Mutating a minibinder against a ureidoglycine aminohydrolase cupin protein

The target is an (S)-ureidoglycine aminohydrolase cupin domain-containing protein from Candidatus Aquiluna sp. IMCC13023. Its site consists mainly of β-strands, with adjoining loops and a short helical stretch, and the 93-residue binder meets it with one strand and two helices.

Target sequence: MNLYETDVTNITEIMAGPWKAIKVVDATPGETLEFSTDGEEHGVFVIEGSFVATIPDGSTFEFKKDMSMTLASGGAASVVAGPEGFKICQVTMRVD

Starting binder: QKYIFIFDGDEEEFSEIIEDYEEIAIDAYKEFEKTGDKSAIREVYFAYIMAILYFITKNEDNYSDEELVETIMEKGKKIYLIFIFFFLKFYKN

Predicted starting complex, target first:
Amino acid sequence: MNLYETDVTNITEIMAGPWKAIKVVDATPGETLEFSTDGEEHGVFVIEGSFVATIPDGSTFEFKKDMSMTLASGGAASVVAGPEGFKICQVTMRVD
Amino acid sequence: QKYIFIFDGDEEEFSEIIEDYEEIAIDAYKEFEKTGDKSAIREVYFAYIMAILYFITKNEDNYSDEELVETIMEKGKKIYLIFIFFFLKFYKN
């Protein structure tokens, strides 16, 4: 199959997958991050360290190595890095 | 309504996701057909990606952040192509 004979834009979108971004994020102890989703969803996997997430209703959740969270569109979380900081992999996925 | 989901899985749970990913993806597509809700499909993408991350970070000591991202992109394409194939096939109806 010769990829140059097909619609390159459509093939590029198909091969790029559903995500808007995939990145590794590091944080130092006590550093804060804000997650909010509008037209997207987030998946977060904890590679190292820990954090505490607080959602708008005031509920808190502790995350450590090998735990993950997903945040559906319309969600928000305020994240505070634990005493060792953290390293996470963040996947942002299109919602369409 | 529920917008945050938490997973604290063990190796057996992650192994099942990897071993059965095609069957899990097909079941999610069937659920999507019934409900019209793509969230079932997105949940499978996240579950698969988290399982890959679990095994890479557990079993490999020598990876850069760039290598990790590339691996996730490559393996995520595999399950994404399964869903695209079903979408294209059914949109022709």

All structures and outcomes here are computed rather than measured, with each effect resting on how a structure prediction model rates the interface. Each candidate carries binder mutations and is compared with the template, the best design so far.

1. Q: Binder Phe5 makes a backbone hydrogen bond with target Thr70, and Tyr54 rests against target Phe45 and Asp66. Binder Asp65 touches target Val24 and forms a salt bridge with Lys87, near the like-charged Asp26. What follows from p.Phe5Gln, p.Tyr54Phe and p.Asp65Ile? A: The modelled interaction gets much weaker. The backbone bond and packing persist, but Ile65 cannot pair with Lys87. That loss may contribute, despite a new salt bridge from binder Lys38 to target Asp96, though the three mutations cannot be separated.

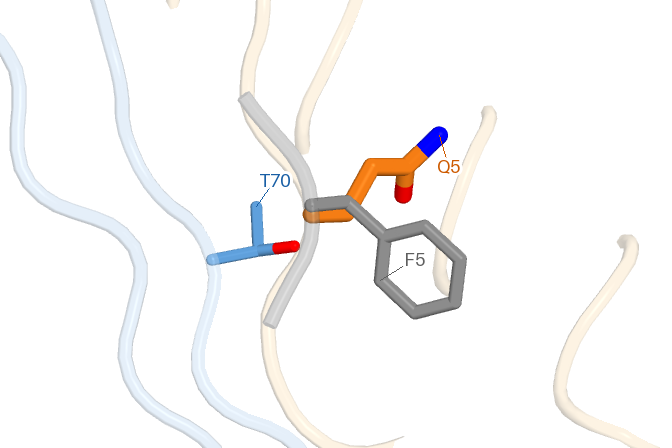
The mutation p.Phe5Gln beside target Thr70, with the old side chain gray, the new one orange and the target blue. Each close-up shows one of several predicted models, with close polar atoms joined by dashes; the text goes by what most predictions agree on, which may be fewer bonds.

2. Q: Binder Tyr3 bonds to the backbone of target Ala72 and touches Gly75, Leu53 sits against target Phe45 and Cys89, and Asp65 pairs with target Lys87. How do p.Tyr3Phe, p.Leu53Met and p.Asp65Glu fare? A: The modelled interface deteriorates sharply. Phe3 loses Gly75, while Met53 and Glu65 keep the old partners. Target Ile14 now meets binder Phe32 and Lys38 instead of Ile84. These modest changes do not readily explain so large an effect.

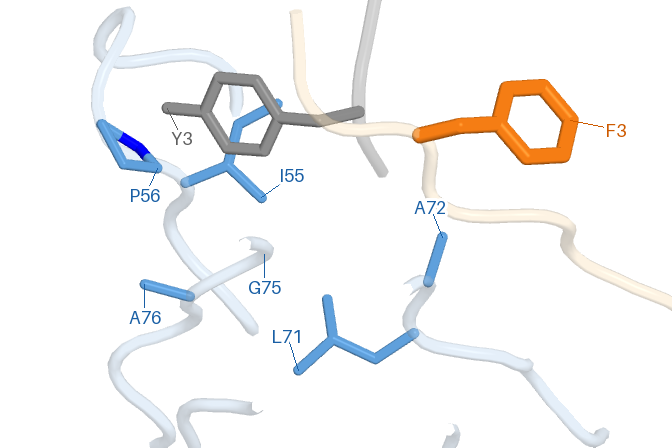
The mutation p.Tyr3Phe among target residues including Ile55, Ala72 and Gly75.

3. Q: Binder Phe7 pairs with target Ser68 through a backbone hydrogen bond. What does adding a hydroxyl with p.Phe7Tyr do? A: The modelled interaction gets weaker. Tyr7 keeps the bond and gains no partner, so the contacts leave the cause unclear.

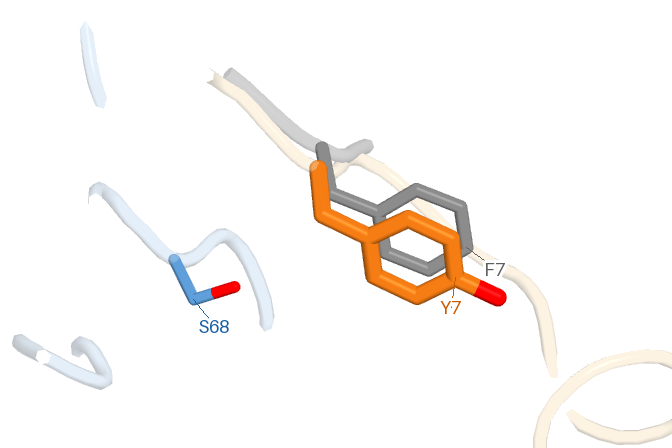
The mutation p.Phe7Tyr beside target Ser68.

4. Q: On the same strand, binder Phe5 bonds to the backbone of target Thr70. What happens with p.Phe5Arg? A: The modelled interface improves, and this candidate becomes the template. Arg5 keeps the bond, while binder Ile72 loses contact with target Ile22. No new contact explains the gain, but pairing through the backbone apparently needs no aromatic ring here.

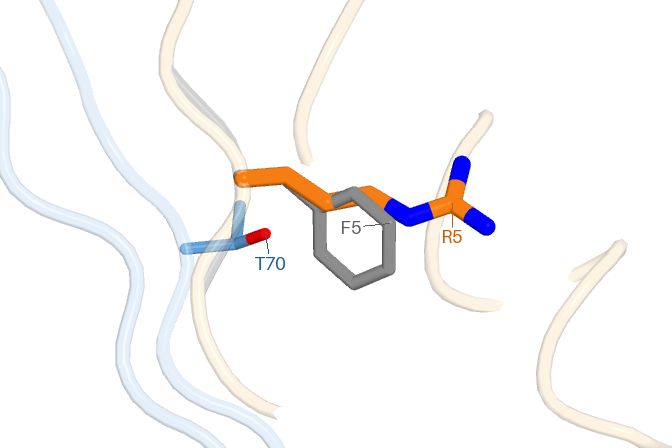
The mutation p.Phe5Arg beside target Thr70.

5. Q: Lys77, in the binder's third helix, touches target Met15 and hydrogen-bonds to its backbone. What is the effect of p.Lys77Phe? A: The modelled interaction gets far weaker. Phe77 finds no steady partner and the binder shifts: its Thr57 leaves target Ile47 for Phe45 and Asp66, and its Asp65 leaves target Val24. A phenyl ring cannot donate the hydrogen bond, which may help position the helix in this template.

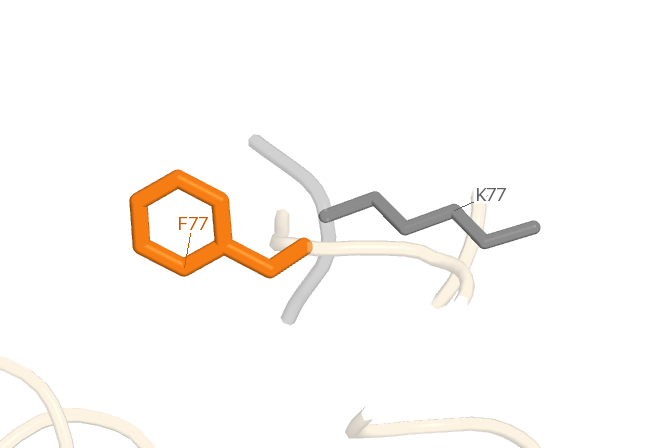
The mutation p.Lys77Phe, with the old binder laid onto the new pose and no target residue near enough to draw.

6. Q: Binder Tyr54 contacts target Phe45 and Asp66, Asp65 meets target Val24 and Lys87, and Val69 touches target Ile22. What comes of p.Tyr54Arg, p.Asp65His and p.Val69Met? A: The modelled interface deteriorates greatly. Arg54 keeps its neighbors and adds a bond to the Asp66 backbone, but the binder moves, leaving His65 and Met69 only grazing target Tyr4. Losing the third helix's packing and salt bridge plausibly outweighs the new bond.

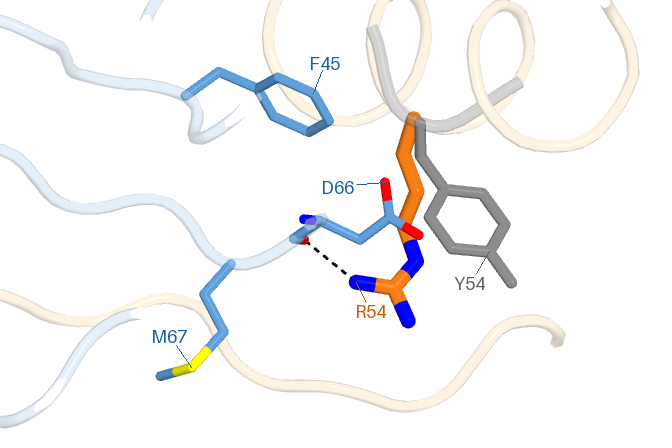
The mutation p.Tyr54Arg with target Phe45, Asp66 and Met67.

7. Q: Binder Ile6 lies against target Phe61 and Phe63, Lys77 bonds to target Met15, and Phe87 touches target Leu3. How does a candidate with p.Ile6Phe, p.Lys77Pro and p.Phe87Tyr compare? A: Its modelled interaction is much weaker, and the binder cannot be placed reliably. Proline may disrupt the helix, or Phe6 may crowd the target's rings, but there are no dependable contacts to test either idea.

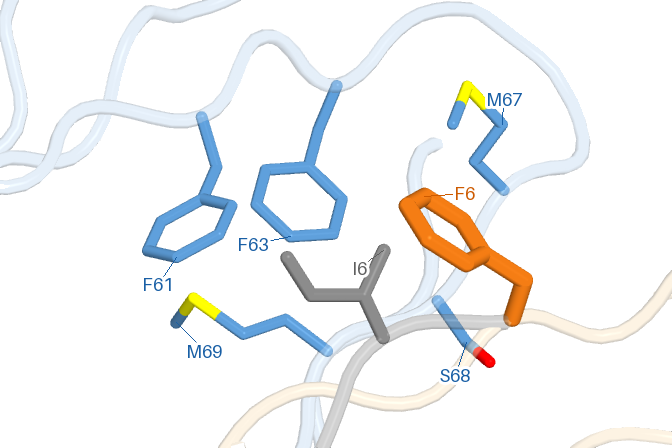
The mutation p.Ile6Phe among target residues including Phe61, Phe63 and Met69.

8. Q: Binder Phe46 nestles among target Glu41, His42, Gly43, Thr70, Val91 and Met93. Binder Tyr54 meets target Phe45 and Asp66, and Tyr63 brushes target Ile47. What do p.Phe46Leu, p.Tyr54Glu and p.Tyr63Asn do? A: The modelled interface deteriorates severely, and no trustworthy arrangement emerges. Leucine might underfill the ring's space and Glu54 might repel Asp66, though neither mutation is tested alone.

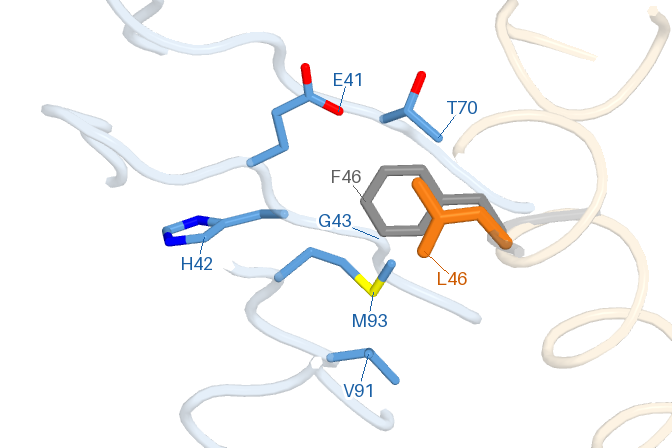
The mutation p.Phe46Leu among target residues including Gly43, Thr70, Val91 and Met93.

9. Q: Met50, in the binder's second helix, lies across target Gly43, Val44, Phe45 and Ser68. What results from p.Met50Phe? A: The modelled interaction is about the same, so the template stays. Phe50 keeps those contacts and also reaches target Thr70, suggesting that there is room for a ring but little benefit from it alone.

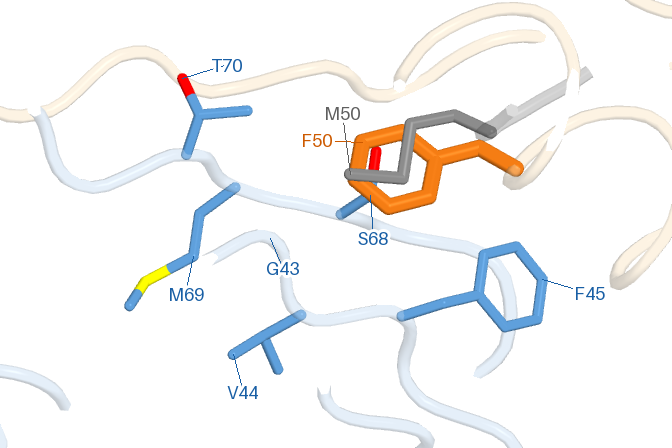
The mutation p.Met50Phe among target residues including Gly43, Phe45, Ser68 and Thr70.

10. Q: Gly76, in the binder's third helix, scarcely reaches target Trp19. What about p.Gly76Ala? A: The modelled interface holds steady, and the mutation is not kept. The added methyl meets Trp19, and binder Tyr80 picks up target Met15, but these additions seem too small to matter.

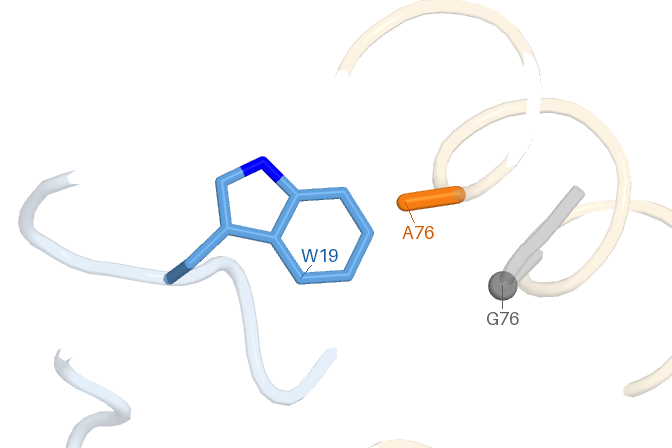
The mutation p.Gly76Ala beside target Trp19.

11. Q: Binder Gln1 skims target Ile55 and Asp57, Tyr45 rests on target Pro18 and Met93, and Met50 covers target Gly43 to Phe45 and Ser68. What follows from p.Gln1Ser, p.Tyr45Met and p.Met50Phe? A: The modelled interaction gets stronger, and all three enter the template. Ser1 only grazes Ile55, Met45 keeps Pro18 and Met93, Phe50 adds target Thr70, and binder Ile72 regains target Ile22. Since Phe50 alone is neutral, the gain probably involves the other mutations or the combination. Flexible methionine may fit this nonpolar patch more easily than tyrosine.

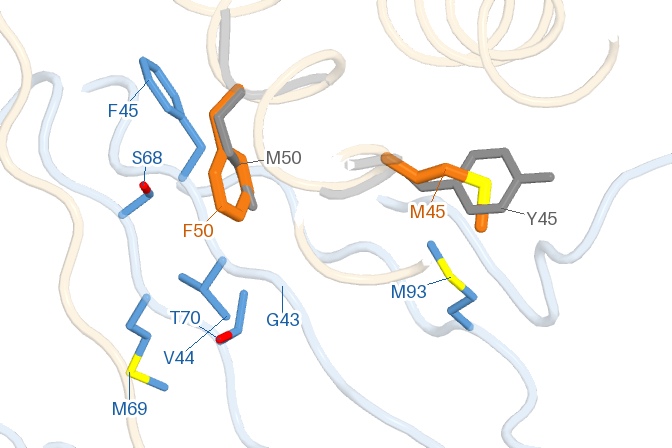
The mutations p.Met50Phe and p.Tyr45Met among target residues including Phe45, Thr70 and Met93.

12. Q: Glu70, in the binder's third helix, has no lasting contact with the target. What does removing its charge with p.Glu70Gln do? A: The modelled interface is essentially unchanged, and the template stands. Gln70 also lacks a partner, which probably explains the indifference.

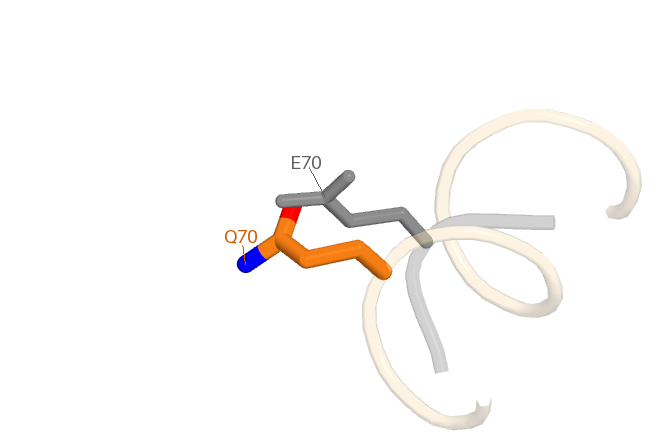
The mutation p.Glu70Gln, with no target residue near enough to draw.

13. Q: Binder Tyr3 now lies along the target from Ala72 to Gly75, Lys38 brushes target Asp96, and Phe50 spans target Gly43 to Phe45, Ser68 and Thr70. How do p.Tyr3Val, p.Lys38Asn and p.Phe50Ala fare? A: The modelled interaction gets weaker. Val3 retains only its backbone bond to Ala72, Ala50 reaches only Phe45, and Asn38 meets target Tyr4. Lost packing from the two rings is the likely cause, with each one's share unknown.

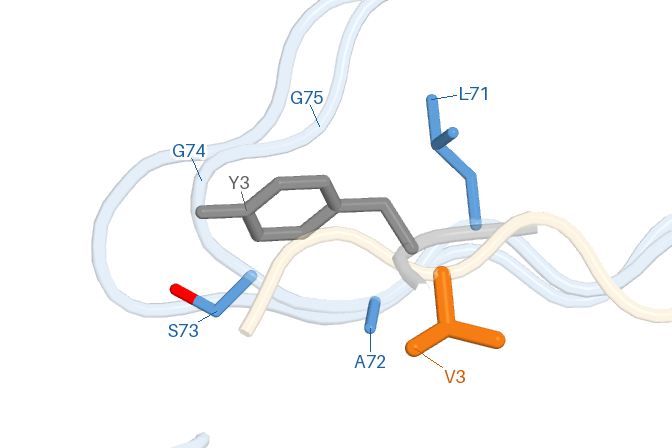
The mutation p.Tyr3Val beside target Leu71 through Gly75.

14. Q: Binder Phe7 now packs against target Ser68 as well as bonding to its backbone. What does p.Phe7Tyr do in this template? A: The modelled interaction stays level, and Phe7 remains. Tyr7 makes the same contacts. Its cost in candidate 3 may therefore depend on the surrounding sequence.

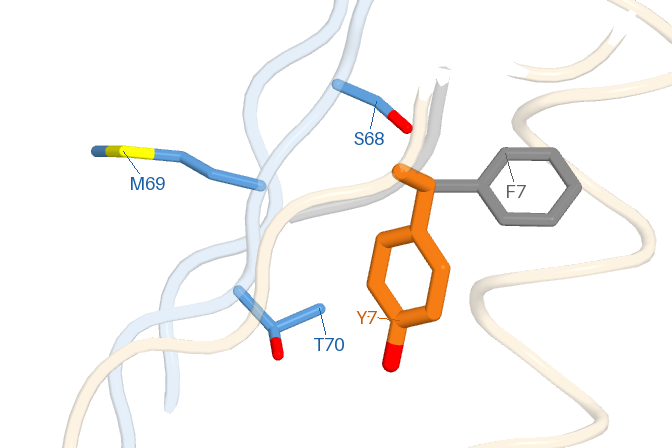
The mutation p.Phe7Tyr with target Ser68, Met69 and Thr70.

15. Q: Ile49, in the binder's second helix, leans on target Trp19. What happens with p.Ile49Val? A: Little changes in the modelled interface, and the template is retained. Valine is one carbon smaller but still reaches Trp19, which appears sufficient.

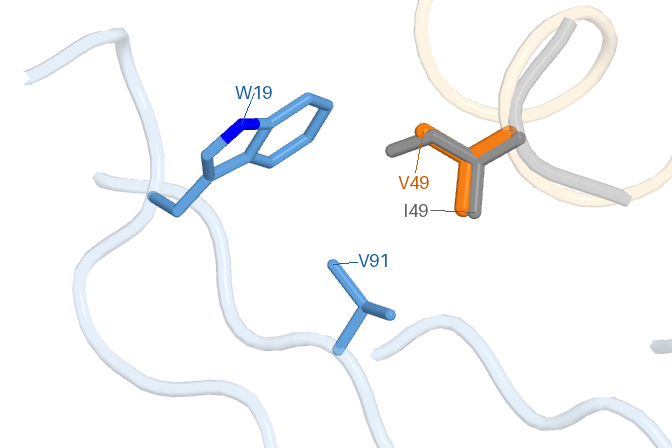
The mutation p.Ile49Val with target Trp19 and Val91.

16. Q: Binder Phe7 pairs with target Ser68, the loop residue Asp10 has no steady partner, and Lys77 now only skims target Met15 and Ala16. What comes of p.Phe7Tyr, p.Asp10Ser and p.Lys77Phe? A: The modelled interaction is much as before, and none is kept. Tyr7 holds Ser68, Ser10 stays unengaged, and Phe77 grazes target Met15 and Trp19. Unlike in candidate 5, Lys77 has no hydrogen bond to lose, which may explain the tolerance.

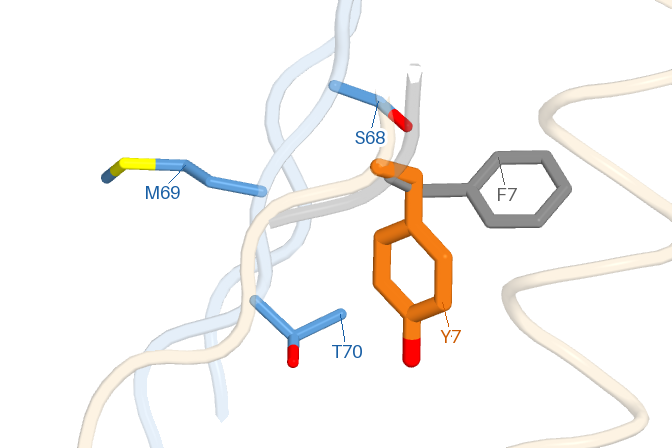
The mutation p.Phe7Tyr beside target Ser68, Met69 and Thr70.

The best design overall is candidate 11, which carries p.Gln1Ser, p.Phe5Arg, p.Tyr45Met and p.Met50Phe. Its modelled interaction is stronger than the starting binder's, and its interface is predicted with confidence.

Final binder: SKYIRIFDGDEEEFSEIIEDYEEIAIDAYKEFEKTGDKSAIREVMFAYIFAILYFITKNEDNYSDEELVETIMEKGKKIYLIFIFFFLKFYKN

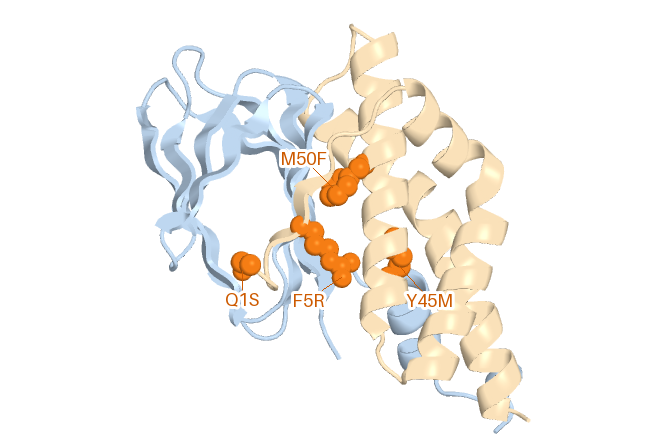
The final complex, with the target pale blue, the binder pale orange and side chains that differ from the start as orange spheres.

The predictions favor a binder strand whose residues 3, 5 and 7 pair with the backbone of target Ala72, Thr70 and Ser68. Tyrosine suits position 3, arginine is preferred to phenylalanine at 5, and tyrosine offers no advantage over phenylalanine at 7. Between them, binder Ile4 and Ile6 cover the hydrophobic patch around target Phe61.

On the second helix, the favored face is largely nonpolar: Met45, an aromatic Phe46, isoleucine or valine at 49, a large side chain at 50, then Leu53 and Tyr54. The third helix adds hydrophobic packing around target Ile22, and binder Arg42 and Asp65 form salt bridges with target Glu41 and Lys87, respectively.

The predictions argue against removing binder Lys77 where it bonds to the target backbone. More tentatively, because these mutations come in groups, they disfavor shrinking the binder's rings at 3, 46 and 50, placing a charge at 54, removing the acid at 65, and putting proline in the third helix.